Scientist: The target is 3-dehydroquinate dehydratase: MARVFVLNGVNLGALGTRRPEVYGTLTLGDIERRLRERFPKVGFEFRQTDYEGEMVGFVHEARESDGIVINPGAWTHYSYALHDALEAVEGVPKVEVHLSNVHAREPWRRHSVISPAVEAVVAGMGPYGYEVAVGYVLGRSEARRGDPPEVNP

The starting nanobody, numbered sequentially along its chain, is: QVQLQESGGGLVQAGGSLRLSCTTSGFTSNILVVSWFRQAPGEEREFVGAISLRSGSTYYADSVKGRFTISRDNAKNTFYLQMNSLKTEDTAVYYCAALDPFAGDDGGKYYWGQGTQVTVSS

Structure prediction before any mutation:
């Protein structure tokens, strides 16, 4: 069974109550439900924290996993501790996710200290971006292990 | 009430040095980063460097690494950008900005200064 860490950083625990004009009423629980429905054979590790040190710990825990999907929130712009933790995890596919299209918003949102430490970035697809990212890391892990991921069409 | 004010800009010859100051007030405990950005005429505002308020760690854009240094004087509520080995490409309005990762949306919220002009002549 593939193990995939889905990590949500600072302030993402407030999803569903803040900025509904940007994100609607979507919650992290809704994202989790969509992922479990689409990938019923994946062992998911869903984690959210507002504390940088806890997130670094989750990233280190994920070094034995089959993939990391991370939405860093505002840590995207300044957390070199998170950058270094992600970079230190070798041999595990890593994808950075953003709910909004950060390239169509204020210019400062495009600056990411996280993106050099991952192999792909998905932005602007809302919750579907998590599904795309999970599908990607499973495909990368599958090529190494030979097991096809199962998806719910 | 978060406020930032830059000073110290001016005209300097290529190869020279200049120190910018950013005086701050009204910071809450949620302000975790102070960053410097710059904007040349007709261009978008770009990241220059940042300092983490909890750790004191500093980070720089590749274009300025080794030439620019960010420092802090807590007693004066002031941040500095020391710019050395200046090039004509460094000509821009320089802004300091404070990031609250918990405000706004998942990207946080920046509070901006008014900017100070740096002009590097050949």
């Amino acid at each position: 069974m593939a193990r995939v860490f889905v990590l949500n950083g600072v302030n993402l625990g407030a999803l569903g109550t803040r900025r509904p004009e940007v994100y609607g009423t979507l919650t992290l629980g809704d994202i989790e439900r969509r992922l479990r429905e689409r990938f019923p054979k994946v062992g998911f590790e869903f984690r959210q924290t507002d504390y940088e040190g806890e997130m670094v710990g989750f990233v280190h825990e994920a070094r034995e996993s089959d993939g990391i999907v991370i939405n860093p929130g505002a840590w995207t712009h300044y957390s070199y501790a998170l950058h270094d933790a992600l970079e230190a995890v070798e041999g595990v596919p890593k994808v950075e996710v953003h709910l909004s299209n950060v390239h169509a918003r204020e210019p400062w949102r495009r600056h990411s200290v996280i993106s050099p430490a991952v192999e792909a970035v998905v932005a602007g697809m809302g919750p579907y971006g998590y599904e795309v990212a999970v599908g990607y890391v499973l495909g990368r892990s599958e090529a190494r292990r030979g097991d096809p991921p199962e998806v719910n069409p | 009430q978060v406020q930032l004010q830059e000073s110290g800009g001016g005209l300097v010859q290529a190869g020279g040095s200049l120190r910018l100051s950013c005086t701050t007030s009204g910071f809450t405990s949620n302000i975790l980063v102070v960053s410097w950005f710059r904007q040349a005429p007709g261009e978008e505002r770009e990241f220059v460097g940042a300092i983490s308020l909890r750790s004191g760690s500093t980070y720089y854009a590749d274009s300025v690494k080794g030439r620019f240094t960010i420092s802090r004087d807590n007693a004066k509520n002031t941040f500095y950008l020391q710019m050395n080995s200046l090039k004509t490409e460094d000509t821009a309005v320089y802004y300091c900005a404070a990031l609250d990762p918990f405000a706004g949306d998942d990207g946080g919220k920046y509070y901006w200064g008014q900017g100070t002009q740096v002009t590097v002549s050949s």

All structures and outcomes here are computed predictions, not measurements.

What does P101M do in the binder's CDR3?

Colleague: Predicted affinity falls sharply. The proline rests against the target's V10, A74 and Y78, while the methionine variant has no reliable binding pose. The ring may both fit that surface and hold the loop in shape.

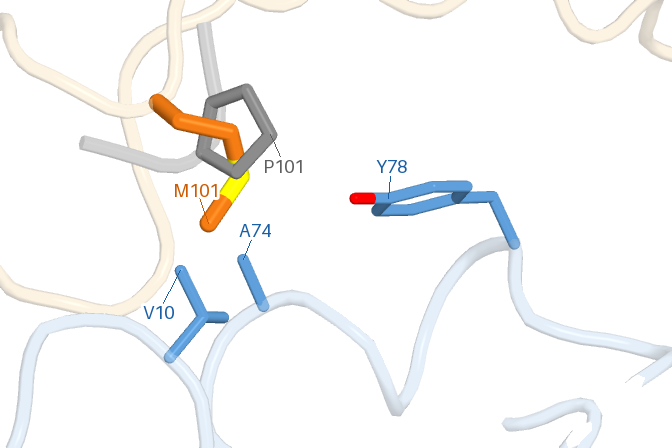
P101M overlaid on the earlier pose, with the old side chain gray, the new one orange, and target V10, A74 and Y78 blue. Dashes in these pictures mark polar contacts in a single prediction; the description keeps to bonds found in a majority of the models.

Scientist: What about N30S/G107M, in CDR1 and CDR3?

Colleague: Predicted affinity rises, making this the current lead. Neither residue at binder position 30 keeps a target contact. Where glycine only grazed the surface, M107 packs against target T76, H77, H98, V102 and W108, and its backbone hydrogen-bonds to H77. Binder L99 also reaches target H77. Filling that space plausibly helps, though the substitutions come together.

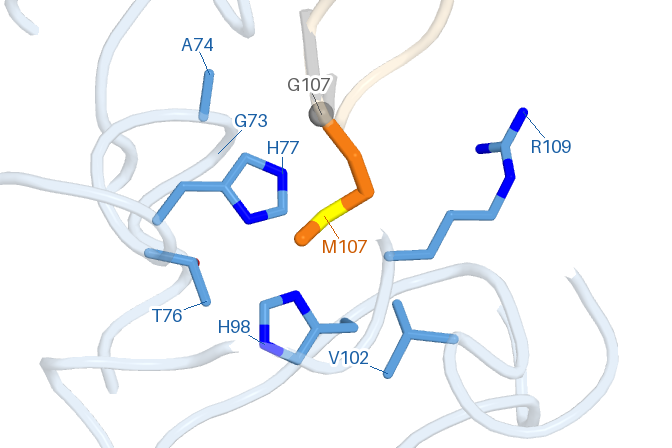
G107M among target T76, H77, H98 and V102.

Scientist: Building on that, how does D106I/Y110L fare in CDR3?

Colleague: It brings a large fall in predicted affinity. In the lead, D106 shares a backbone hydrogen bond with target A74, and Y110 lies against target W108. The candidate cannot be placed confidently, so either change could be responsible.

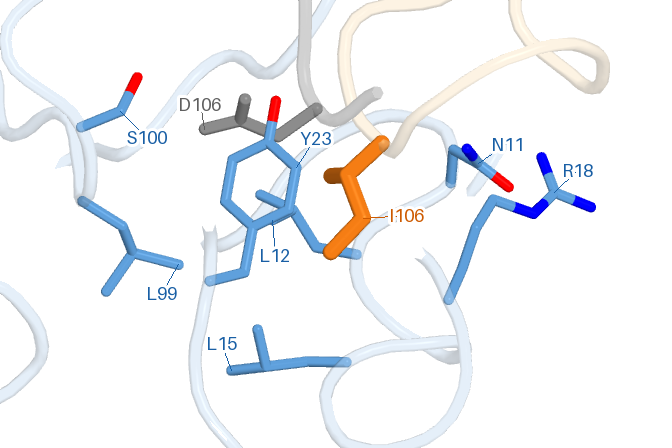
D106I near target N11, L15, R18 and Y23.

Scientist: And F102Y/D105R, in the same loop?

Colleague: Predicted affinity falls steeply, with no dependable pose. Binder F102 normally sits against target V10, N11 and D50, and D105 forms a salt bridge with target R109. Arginine would put like charges together there, a possible cause.

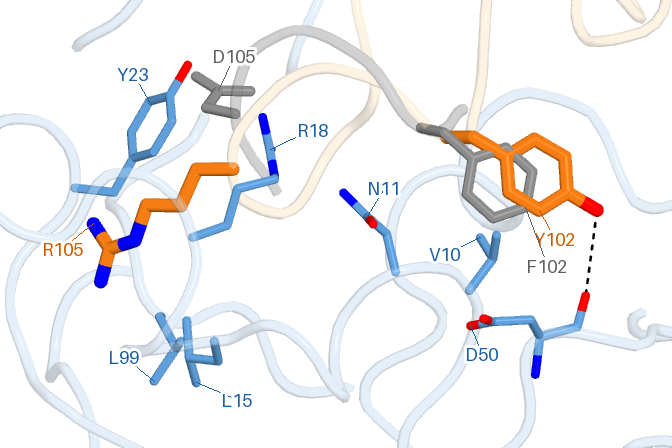
F102Y/D105R with target V10, N11, Y23 and D50.

Scientist: What happens with L99G/Y110D, also in CDR3?

Colleague: Predicted affinity falls far below the lead's, and the pose is uncertain. Binder L99 covers target H77 and Y78, while Y110 meets target W108. Glycine removes one side chain and aspartate makes the other short and charged, probably a poor match for these rings.

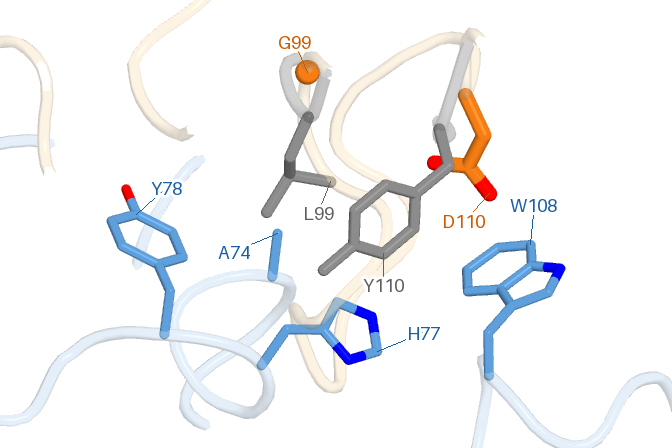
L99G/Y110D overlaid on the earlier pose, with target H77, Y78 and W108.

Scientist: How about L32A/F102Y, in CDR1 and CDR3?

Colleague: Predicted affinity rises, and both substitutions carry forward. A32 settles against target Y78, which leucine only brushed. Y102 keeps the packing on target V10, N11 and D50 and the backbone hydrogen bond to N11. It adds bonds from its backbone to target R18 and from its hydroxyl to the D50 backbone. Either site could supply the gain.

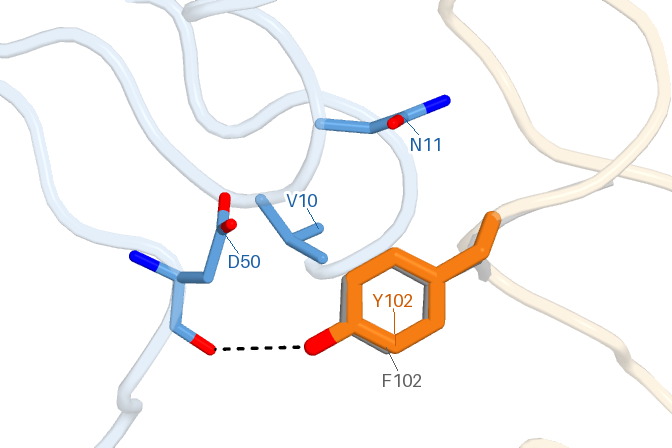
F102Y beside target V10, N11 and D50.

Scientist: What does Y102R/D105I do to CDR3?

Colleague: Predicted affinity falls heavily. R102 gains a salt bridge with target D50 but gives up the ring's packing. I105 touches target L12, L15 and Y23 but cannot pair with R109. Binder M107 also loses its bond to target H77 and its contact with W108. The new contacts apparently do not repay those losses.

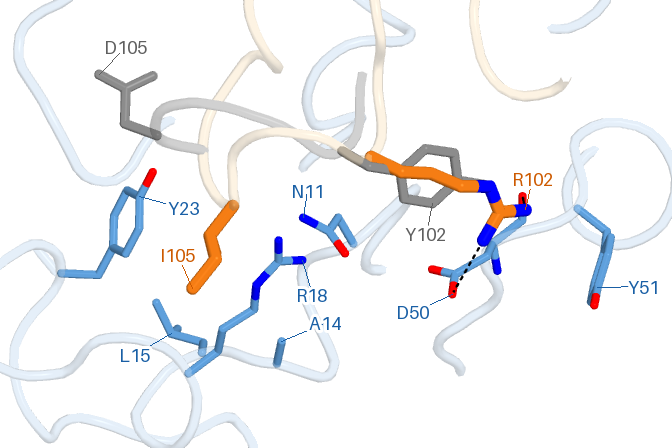
Y102R/D105I with target N11, L15, Y23 and D50.

Scientist: And S52L, in CDR2?

Colleague: This raises predicted affinity and becomes the current lead. Serine has no lasting contact, whereas leucine just reaches target Y78. Binder Y102 meanwhile loses its backbone bond to target R18. Extra nonpolar surface near Y78 may help, but so faint a contact explains little.

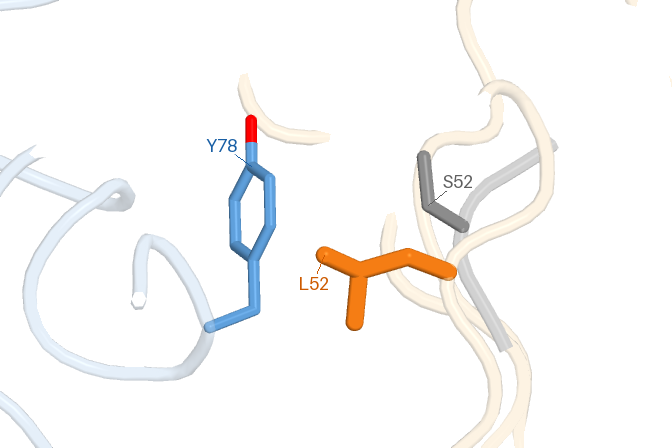
S52L beside target Y78.

Scientist: Where does V33D/D105Y, in CDR1 and CDR3, come out?

Colleague: Predicted affinity falls a long way, and no convincing pose emerges. Binder V33 packs against target Y78, and D105 pairs with target R105 and R109. The candidate puts charge into a nonpolar contact and removes it from the salt bridges, and both could hurt.

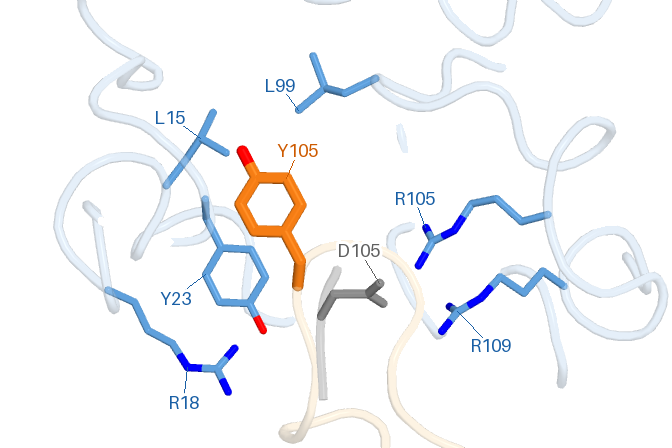
D105Y near target Y23, R105 and R109.

Scientist: What about R54S/M107G, in CDR2 and CDR3?

Colleague: Predicted affinity falls. Binder position 54 has no persistent contact before or after. Glycine at 107 only skims the target, giving up the close packing around its T76, H77, H98, V102 and W108, along with the H77 hydrogen bond. That again suggests methionine matters, without isolating it.

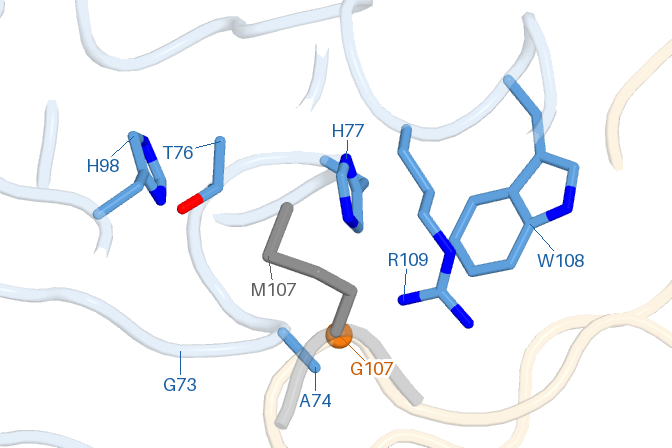
M107G among target T76, H77, H98 and W108.

Scientist: How does Y110K do on its own in CDR3?

Colleague: There is a fall in predicted affinity. Lysine still lies against target W108, but perhaps covers it less well and brings positive charge near target arginines. Binder M107 also gains contact with target R109 while losing H98 and the bond to H77.

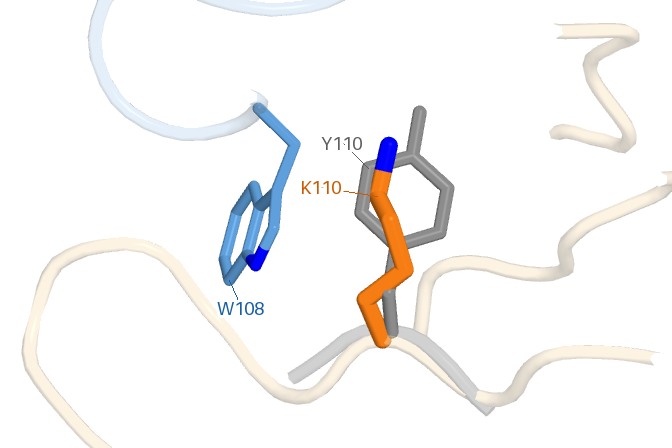
Y110K beside target W108.

Scientist: And Y59V/G108I, in CDR2 and CDR3?

Colleague: Predicted affinity falls sharply, leaving no trustworthy pose. Binder Y59 rests on target Y80, and G108 lightly touches target A74 and W108. Valine may be too short, or isoleucine may crowd the loop.

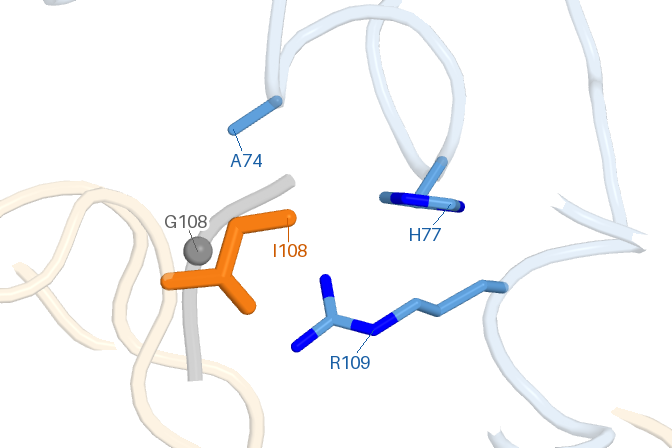
G108I near target A74, H77 and R109.

Scientist: What of Y59F/G108R, at the same positions?

Colleague: Here too the fall in predicted affinity is large and the pose unresolved. Phenylalanine retains a ring for target Y80, so I suspect the arginine, which adds bulk and positive charge near target R109.

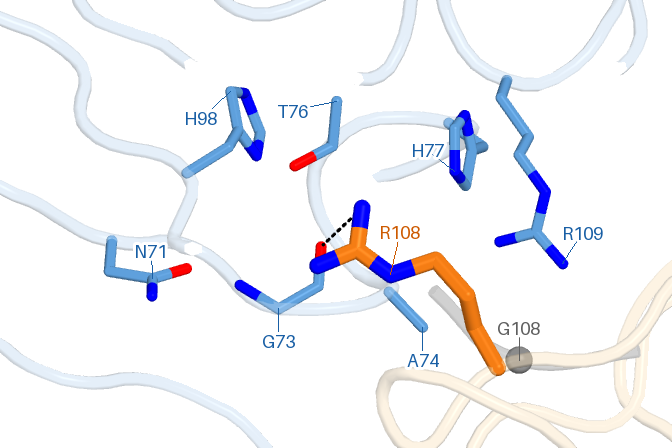
G108R among target A74, H77, H98 and R109.

Scientist: How does Y102M/Y110M compare, within CDR3?

Colleague: Predicted affinity is essentially unchanged, so the current lead stays. M102 packs against target N11 and D50 and gains a backbone bond to R18, but loses V10 and the hydroxyl's bond. M110 still covers target W108, and binder M107 trades target H98 for R109. Methionine may stand in for both rings, though opposing effects could cancel.

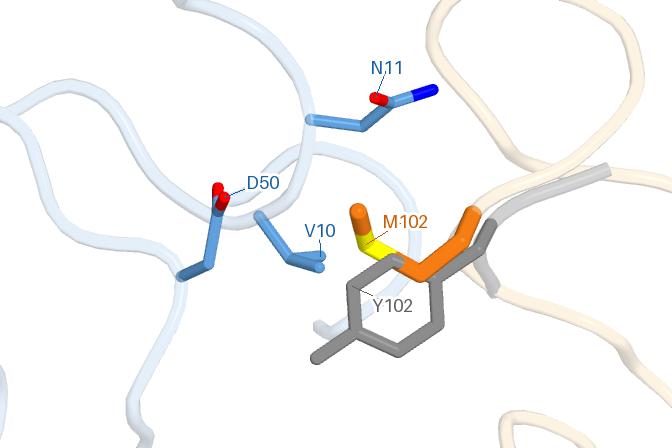
Y102M beside target V10, N11 and D50.

Scientist: What happens with L52F/G108E, in CDR2 and CDR3?

Colleague: Predicted affinity falls steeply, with no reliable placement. The old contacts are light, L52 with target Y78 and G108 with target A74 and W108. Each candidate replacing G108 fares badly, hinting that the loop needs glycine's size or flexibility, but each carries another substitution.

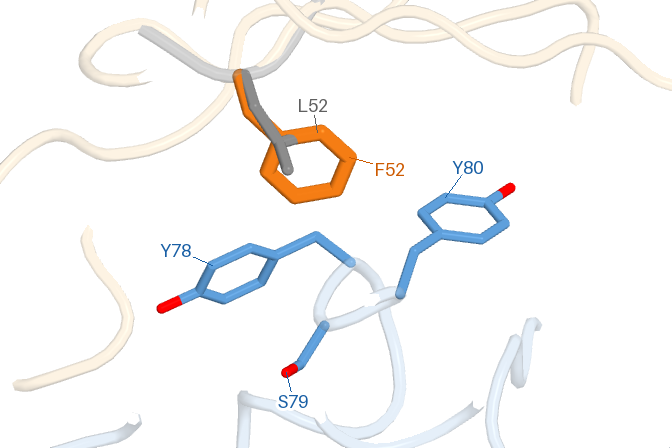
L52F overlaid on the earlier pose, with target Y78, S79 and Y80.

Scientist: And V33F alone, in CDR1?

Colleague: The result is a large fall in predicted affinity. Phenylalanine still meets target Y78, as binder L52 now does. Binder R45 gains target W108 while M107 loses it, and D106 adds a backbone bond to target Y23. The bigger ring may shift the fit, but the contacts do not explain so great a loss.

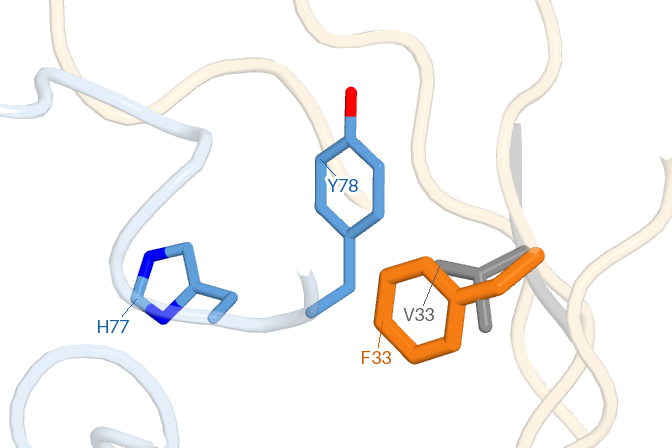
V33F beside target H77 and Y78.

Scientist: What does Y59F/Y102F do, in CDR2 and CDR3?

Colleague: Predicted affinity rises, giving a new lead. F59 keeps target Y80 and adds Y78 and V113, while binder L52 closes onto Y78. F102 loses the hydroxyl's bond to target D50, but adds packing on N11 and a backbone bond to R18. A less polar ring may seat better at 59, although the two effects are not separated.

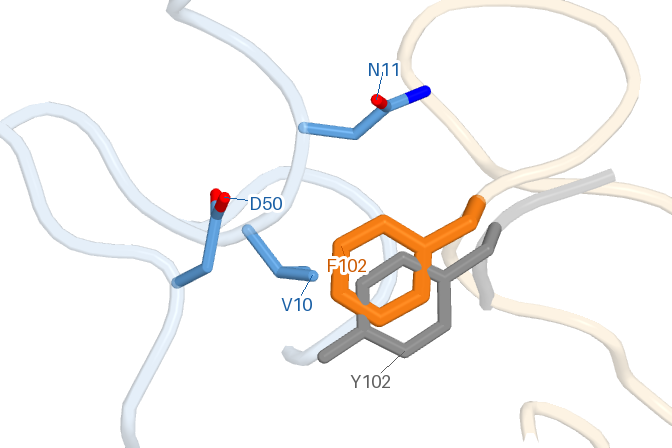
Y102F beside target V10, N11 and D50.

Scientist: Which design ranks highest overall?

Colleague: That one, with a confidently modelled interface and predicted affinity far above the start. It carries N30S/L32A/S52L/Y59F/G107M, with position 102 back at phenylalanine.

Its sequence is: QVQLQESGGGLVQAGGSLRLSCTTSGFTSSIAVVSWFRQAPGEEREFVGAILLRSGSTFYADSVKGRFTISRDNAKNTFYLQMNSLKTEDTAVYYCAALDPFAGDDMGKYYWGQGTQVTVSS

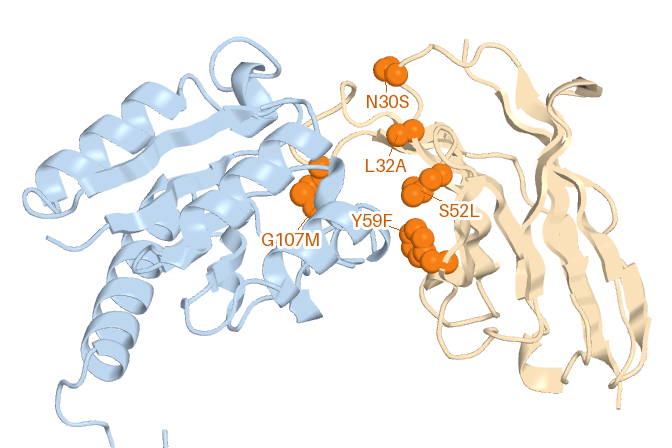
The final complex, with the target pale blue, the binder pale orange, and side chains that differ from the start as orange spheres.

Scientist: So what does this target want from a binder?

Colleague: The predictions favor nonpolar side chains of fitting size around target Y78: small ones at binder 32 and 33, leucines at 52 and 99, proline at 101, and phenylalanine at 59, which also reaches target Y80 and V113.

In CDR3 they favor methionine at 107, between target H77, H98 and W108. They also favor a ring, or possibly methionine, at 102 against target N11 and D50 and at 110 against target W108, which framework F37 and W112 help cover.

The modelled charges are complementary. Binder D105 pairs with target R105 and R109, binder E44 with target R110, and, in the final design, binder R54 with target E52.

The clearest things to avoid are a bulky ring at binder 33, methionine at 101 and lysine at 110. Evidence from paired substitutions also favors keeping the binder's L99, D105, D106 and G108.